# Shaping a minibinder against a DUF59 protein

The target is a DUF59 domain-containing protein from Oceanispirochaeta. Its binding site combines loops bearing proline, methionine and aromatic side chains with a helical surface that carries lysines and an arginine.

Target sequence: MEDSLKDKKEIENSFFEQLGEIYDPEIMAPITDLGLIYRIELKEDKSVEVDFTLTYPGCPWGPVLEKSIRKTLKRKNEWLDDVKTSMVFDPPWQVQFAKEELRIAMGYPI

The starting design is a 79-residue minibinder that meets this site mainly through its first two helices.

Starting sequence: MSEEQMRKILENLLIIAIKNLIKADYELAGDQMENTVDMFKIMKLSDEEVEKVVFETGEKHIGEEKAKELVKEFMEMLQ

The predicted pose of the binder on its target:
């Protein structure tokens, strides 16, 4: 697997960057900057698994976020056979998962 | 979730989509508008409440005439 693992990681990084178009409508910031994406894994069967979370459980826009993740990756990567999303809460999201610049803008201590 | 928080989320979703329409990023704006419609369906607001939120948000950002067009398109997407 000479460069197969490197190629996989580069592709997974591109998926992460693509998800930066999706904004959390309460905080008005990219979900990637908020640390809401826990895992992206490209599988050998041309599927991708995405574990994501919400800033709090029970947020009603969670199903819309899940659909938006699937649509964004499928649209930008037509070669994918499937996008499998999982809404996870372990670990629970914490503000420290968000980028420092965003935490400062939100008024949290560093 | 309070009714006030819900209305803010809906308004913010519209703002996100409208800003990308203004930038002429129609593919992204289209996706964002579909997300907004899906959220409105989940909230099960009356048609009158939907029209009000969509019109007031649109008028503020793209003017009355385009807001009227946005309302028409949005209500068609809700069907």
């Amino acid at each position: 697997m000479e460069d197969s693992l490197k190629d996989k990681k580069e592709i997974e990084n591109s998926f992460f960057e693509q998800l930066g178009e999706i904004y959390d409508p309460e905080i008005m910031a990219p979900i990637t900057d908020l640390g809401l994406i826990y895992r992206i894994e490209l599988k050998e069967d041309k599927s991708v698994e995405v574990d994501f979370t919400l800033t709090y459980p029970g947020c009603p826009w969670g199903p819309v976020l899940e659909k938006s993740i699937r649509k964004t990756l499928k649209r930008k990567n037509e070669w994918l056979d499937d996008v499998k999303t999982s809404m996870v809460f372990d670990p629970p999201w914490q503000v420290q998962f968000a980028k420092e610049e965003l935490r400062i803008a939100m008024g949290y201590p560093i | 979730m309070s009714e006030e928080q819900m209305r803010k989320i809906l308004e913010n979703l519209l703002i996100i989509a409208i800003k990308n329409l203004i930038k002429a990023d129609y593919e992204l704006a289209g996706d964002q508008m579909e997300n907004t419609v899906d959220m409105f369906k989940i909230m099960k607001l009356s048609d009158e409440e939907v029209e009000k939120v969509v019109f007031e948000t649109g008028e503020k950002h793209i003017g009355e005439e385009k807001a009227k067009e946005l309302v028409k398109e949005f209500m068609e997407m809700l069907q």

Every structure and binding outcome here comes from computer models of the two proteins together, and none has been measured. Each trial alters the binder, starting from the best design so far, and is judged against that design.

## The loop backbone and the polar helix face

Trial 1 makes the swap N12->K in helix 1. The asparagine donates a hydrogen bond to the backbone of the target's P25 and rests against its P25 and M28. Predicted affinity decreases. Lysine keeps only the M28 contact, which suggests that the short amide matters because it sits at the right distance from the loop backbone.

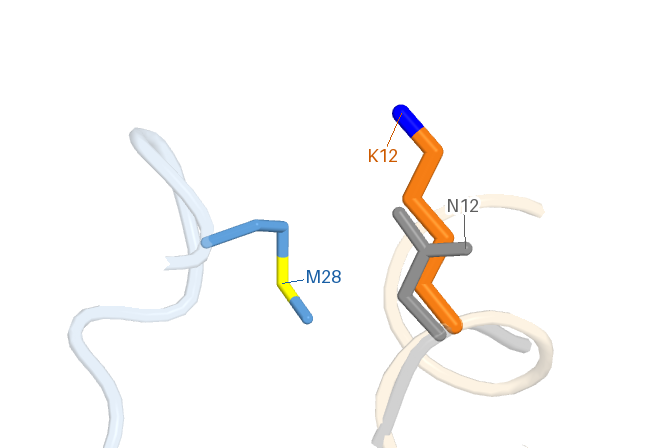
N12->K beside target M28, with the old side chain in gray, the new one in orange and the target in blue. Here and below, any dashes link polar atoms that lie close in one sampled model; the text follows the consensus of the predictions, so the two can differ.

Trial 2 tries D31->Q in helix 2, where the aspartate forms a salt bridge with the target's R75. The swap is predicted to strengthen binding, and it is carried forward. Glutamine hydrogen-bonds to target S68, T72 and R75. A neutral amide can both donate and accept hydrogen bonds, so it may suit this mix of hydroxyls and charge better than a carboxylate does.

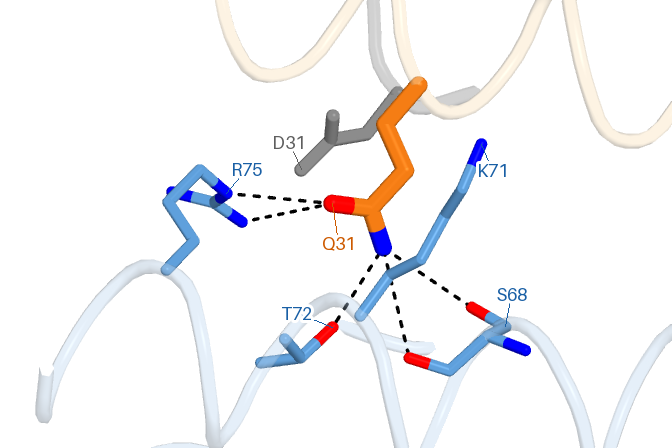
D31->Q among target residues S68, K71, T72 and R75.

## Around the margins of the site

Trial 3 is I22->L, at a helix 1 position with no lasting contact with the target. Predicted affinity is essentially unchanged, so isoleucine stays. Leucine finds no partner on the target either, and trading similar side chains away from the interface probably changes little.

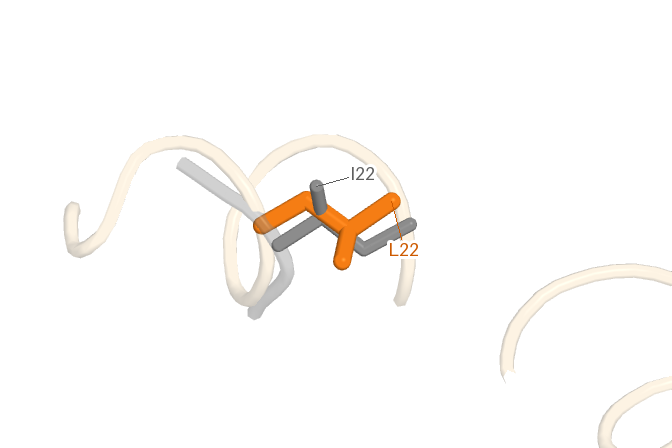
I22->L, with no target residue near enough to show.

In trial 4, I42->K replaces a helix 2 isoleucine that only grazes the target's P60 and V64. The result is a large predicted loss. The model can no longer place the binder with confidence, so the new contacts are unknown. A charge beside that nonpolar patch may be costly, but this is a tentative reading.

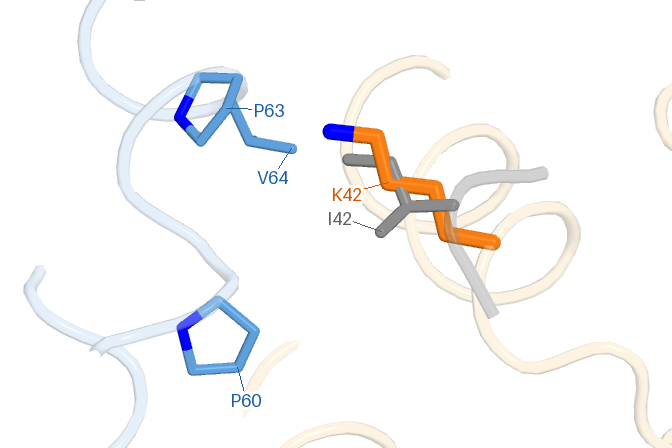
I42->K near target P60, P63 and V64.

## The basic patch and the binder's N-terminal end

Trial 5 tests Q31->R, replacing the glutamine that hydrogen-bonds to target S68, T72 and R75. By the model, this design is less likely to bind. Arginine gains a salt bridge to the target's E21 but lies close to its positive R75 and K76, and the binder's E27 loses its bridge to R75. Repulsion and the lost hydrogen bonds probably outweigh the new pairing.

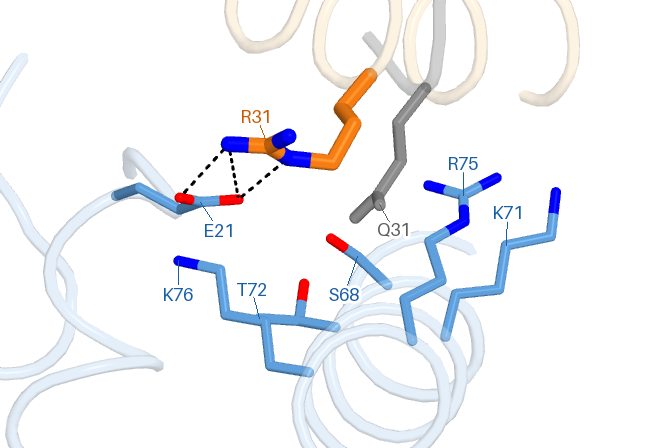
Q31->R with target E21, S68, K71, T72, R75 and K76.

Trial 6, M1->F, changes the binder's first residue, which in the best design so far lies against target Y56 and P60. Predicted affinity falls. Phenylalanine touches the same two residues, so the local contacts do not explain the result, although elsewhere the salt bridge from binder E27 to target R75 disappears.

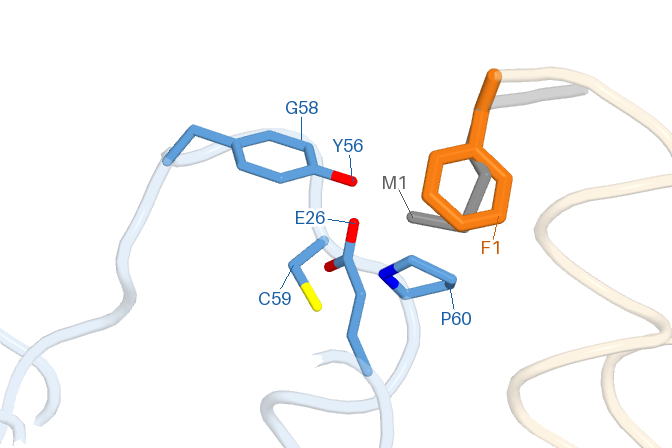
M1->F near target E26, Y56 and P60.

Trial 7 introduces N35->D in helix 2. The asparagine sits against the target's V64 and hydrogen-bonds to its S68. This brings a large predicted gain, and D35 joins Q31 in the best design so far. Aspartate keeps both contacts and adds a salt bridge to target K71, which the binder's Q31 now touches too. The likely advantage is a complementary charge added with almost no change in shape.

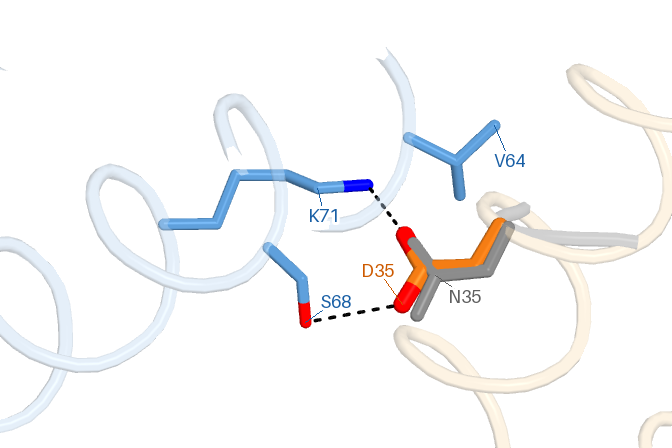
N35->D with target V64, S68 and K71.

Trial 8 makes the swap M6->R early in helix 1, where the methionine leans on the target's P60. It is predicted to weaken binding. Arginine holds no stable contact with the target, and the binder's M1 comes away from target Y56. A proline ring is probably better served by a nonpolar neighbor than by a charged group that prefers water.

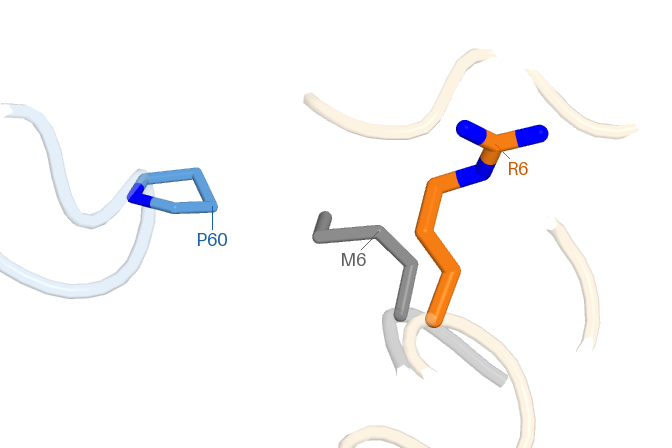
M6->R beside target P60.

## The M28 loop and the K71 side of the target

Trial 9 is I16->N, at a helix 1 isoleucine that nestles against target Y23 and M28. Predicted affinity decreases. Asparagine still reaches M28 but loses Y23, suggesting that a hydrophobic side chain is better at covering this part of the loop.

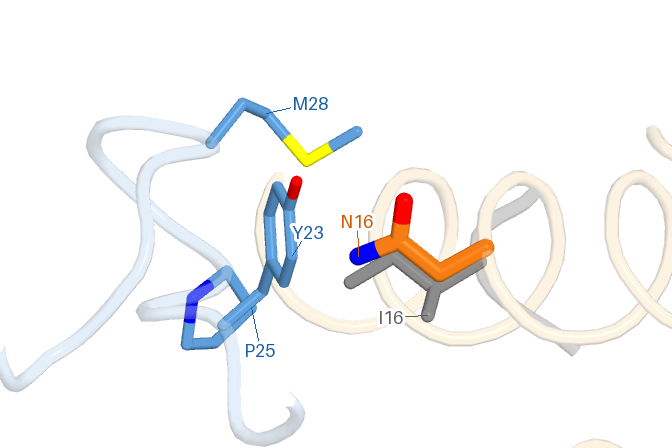
I16->N with target Y23, P25 and M28.

In trial 10, E34->D shortens a helix 2 side chain that forms a salt bridge with the target's K71. The outcome is a predicted loss. Aspartate only brushes K71, and the binder's Q31 loses a hydrogen bond to target S68. Since the charge is the same, glutamate's extra reach seems to be what counts.

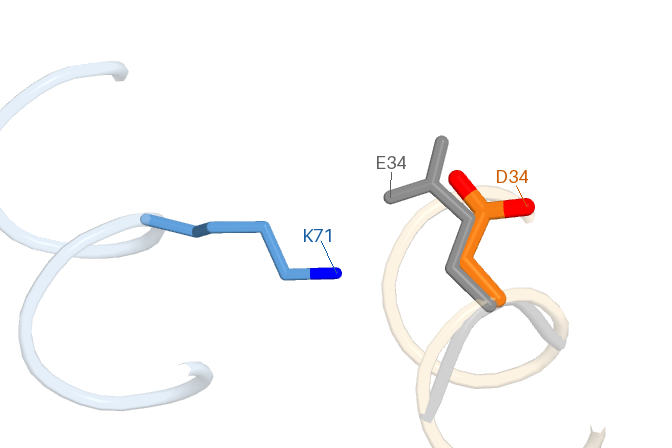
E34->D beside target K71.

Trial 11 tries N12->M, replacing the asparagine that bonds to the backbone of target P25 and touches both P25 and M28. The model finds this design much less likely to bind. Methionine retains only M28, while the binder's M1 and M6 lose their contacts with target Y56 and P60, respectively. Both a charged and a nonpolar replacement give up the backbone hydrogen bond, which points to that bond as the asparagine's main contribution.

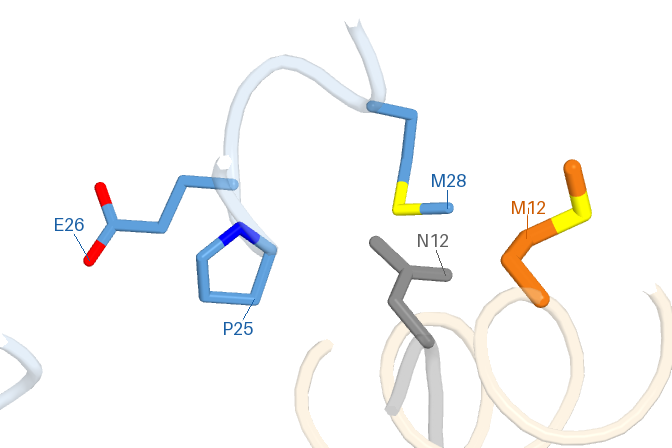
N12->M with target P25, E26 and M28.

Trial 12, E34->K, reverses the charge of the glutamate paired with target K71. Predicted affinity drops sharply. The salt bridge is gone, the two lysines scarcely meet, and binder Q31 again loses a hydrogen bond to target S68. The loss is larger than with aspartate, plausibly because a positive charge now faces an already positive surface.

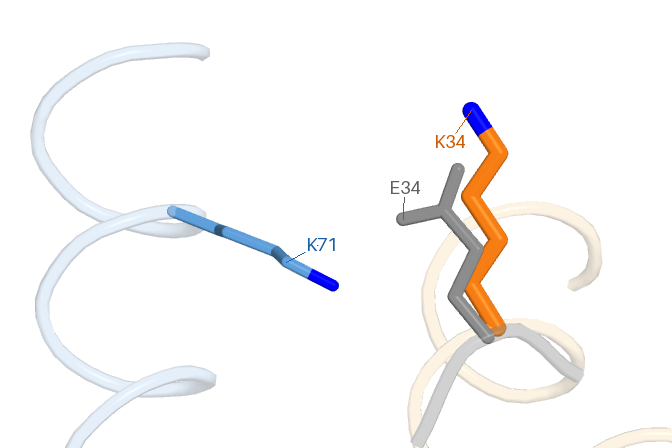
E34->K beside target K71.

## The start of the binder's second helix

Trial 13 makes the swap L28->N, where the leucine lies against the target's E21. It is predicted to weaken binding greatly. Asparagine still touches E21, so the contacts offer no clear explanation. Leucine may bury more surface or steady helix 2, since it favors helices much more than asparagine does.

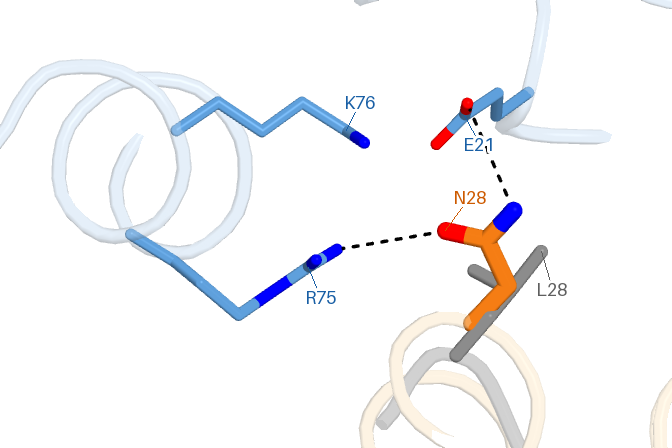
L28->N near target E21, R75 and K76.

Trial 14 tests Q31->N. At this point the glutamine hydrogen-bonds to target S68, including its backbone, and to T72 and R75, while resting on K71. Predicted affinity stays about level, and glutamine is retained. Asparagine keeps only R75 as a partner, but binder Q32 gains a hydrogen bond to the backbone of target E21, and binder D38 gains a salt bridge to target K71. Those adjustments may compensate, leaving either neutral amide workable here.

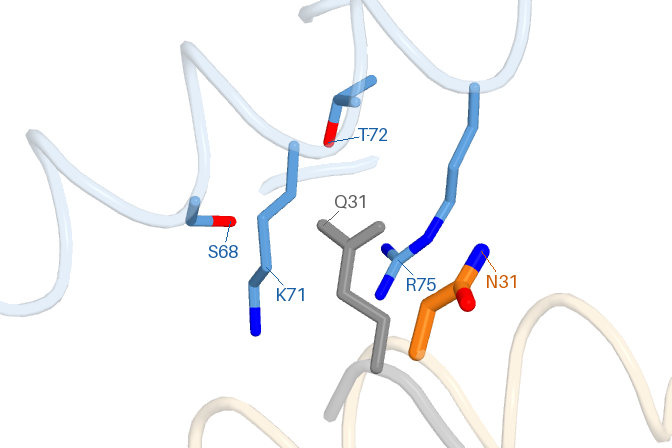
Q31->N among target S68, K71, T72 and R75.

## The nonpolar face of helix 1 and positions beyond it

Trial 15 is I15->T, at an isoleucine that touches the target's M28. The design is less likely to bind, by the model. Threonine makes no consistent target contact, and the binder's M1, M6 and Q31 also lose interactions. The smaller, more polar side chain probably covers the target methionine less well.

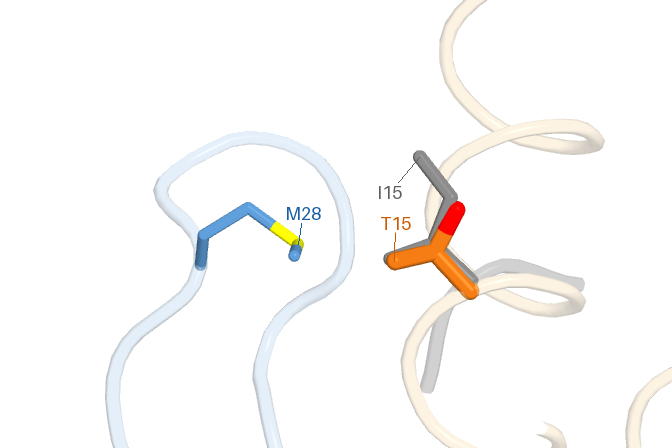
I15->T beside target M28.

Trial 16 combines two swaps, L13->M/V53->L. In helix 1, L13 rests on the target's P25, while V53 in helix 3 has no regular contact with the target. Predicted affinity increases, and both swaps are carried forward. M13 keeps P25 and also reaches target W61, while binder I16 picks up target P25 and binder M43 picks up target P60. L53 remains off the interface. Broader nonpolar contact is a plausible reason, but so is better packing within the binder, and neither swap is tested alone.

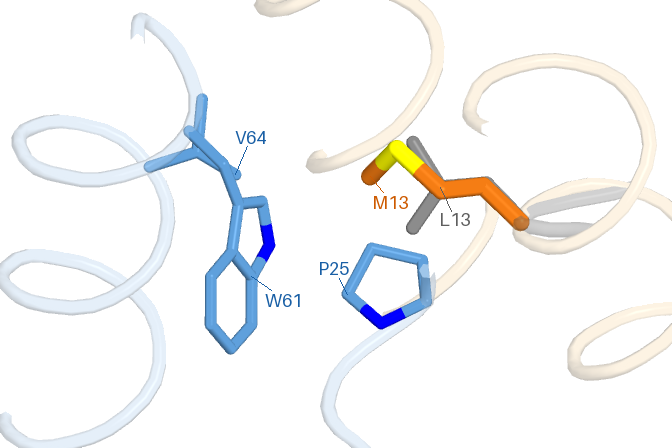
L13->M with target P25, W61 and V64.

Trial 17 tries K44->G in a binder loop, where the lysine has no persistent partner on the target. There is no appreciable predicted gain or loss, so lysine stays. Glycine does not engage the target either, which suggests that this side chain adds little to the interface.

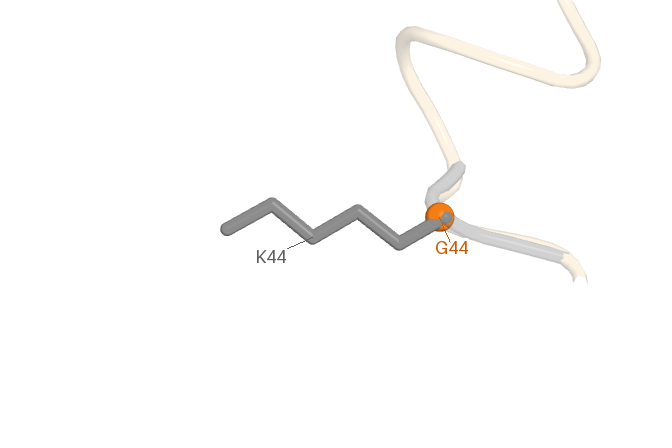
K44->G, with no target residue close enough to appear.

## The whole interface

The best design overall comes from trial 16 and carries L13->M/D31->Q/N35->D/V53->L. By the model, it is much more likely to bind than the starting design, and its interface is predicted with confidence.

Final sequence: MSEEQMRKILENMLIIAIKNLIKADYELAGQQMEDTVDMFKIMKLSDEEVEKLVFETGEKHIGEEKAKELVKEFMEMLQ

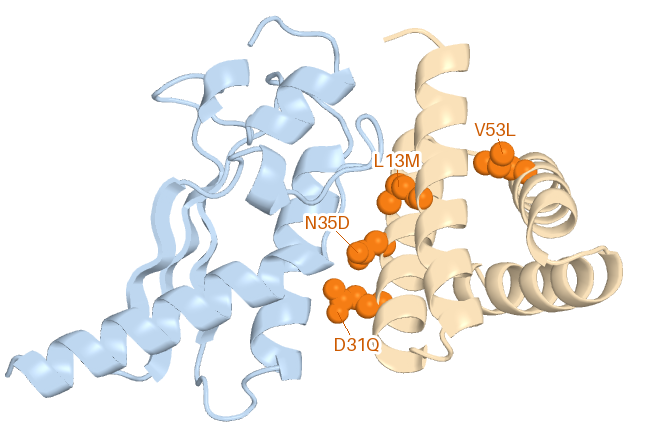
The final complex, with the target in pale blue, the binder in pale orange and the side chains that differ from the start as orange spheres.

## What this target wants from a binder

Against the target's basic helix, the predictions favor acids of the right length in the right places. Binder E34 and D35 both pair with target K71, and binder D38, which is never varied, pairs with target K67. Shortening E34 brings a predicted loss, and reversing its charge brings a large one. Binder position 31, facing target S68, T72 and R75, does best with a neutral amide, either glutamine or asparagine, ahead of both aspartate and arginine. Nearby, leucine is strongly preferred to asparagine at binder position 28.

Along the target's loops, the predictions favor one precise hydrogen bond surrounded by nonpolar contact. Binder N12 supplies the bond to the backbone of target P25, and isoleucines at binder positions 15 and 16 fare better than the polar replacements tried. Methionines at binder positions 1, 13, 39 and 43 together cover target P25, Y56, P60, W61 and V64. Of these, M1 is preferred to phenylalanine, M13 is supported only alongside L53, and the other two are untested.

Above all, the predictions favor keeping new positive charge away from this interface. Lysine or arginine at binder position 6, 12, 31, 34 or 42 lowers predicted affinity in every case tried.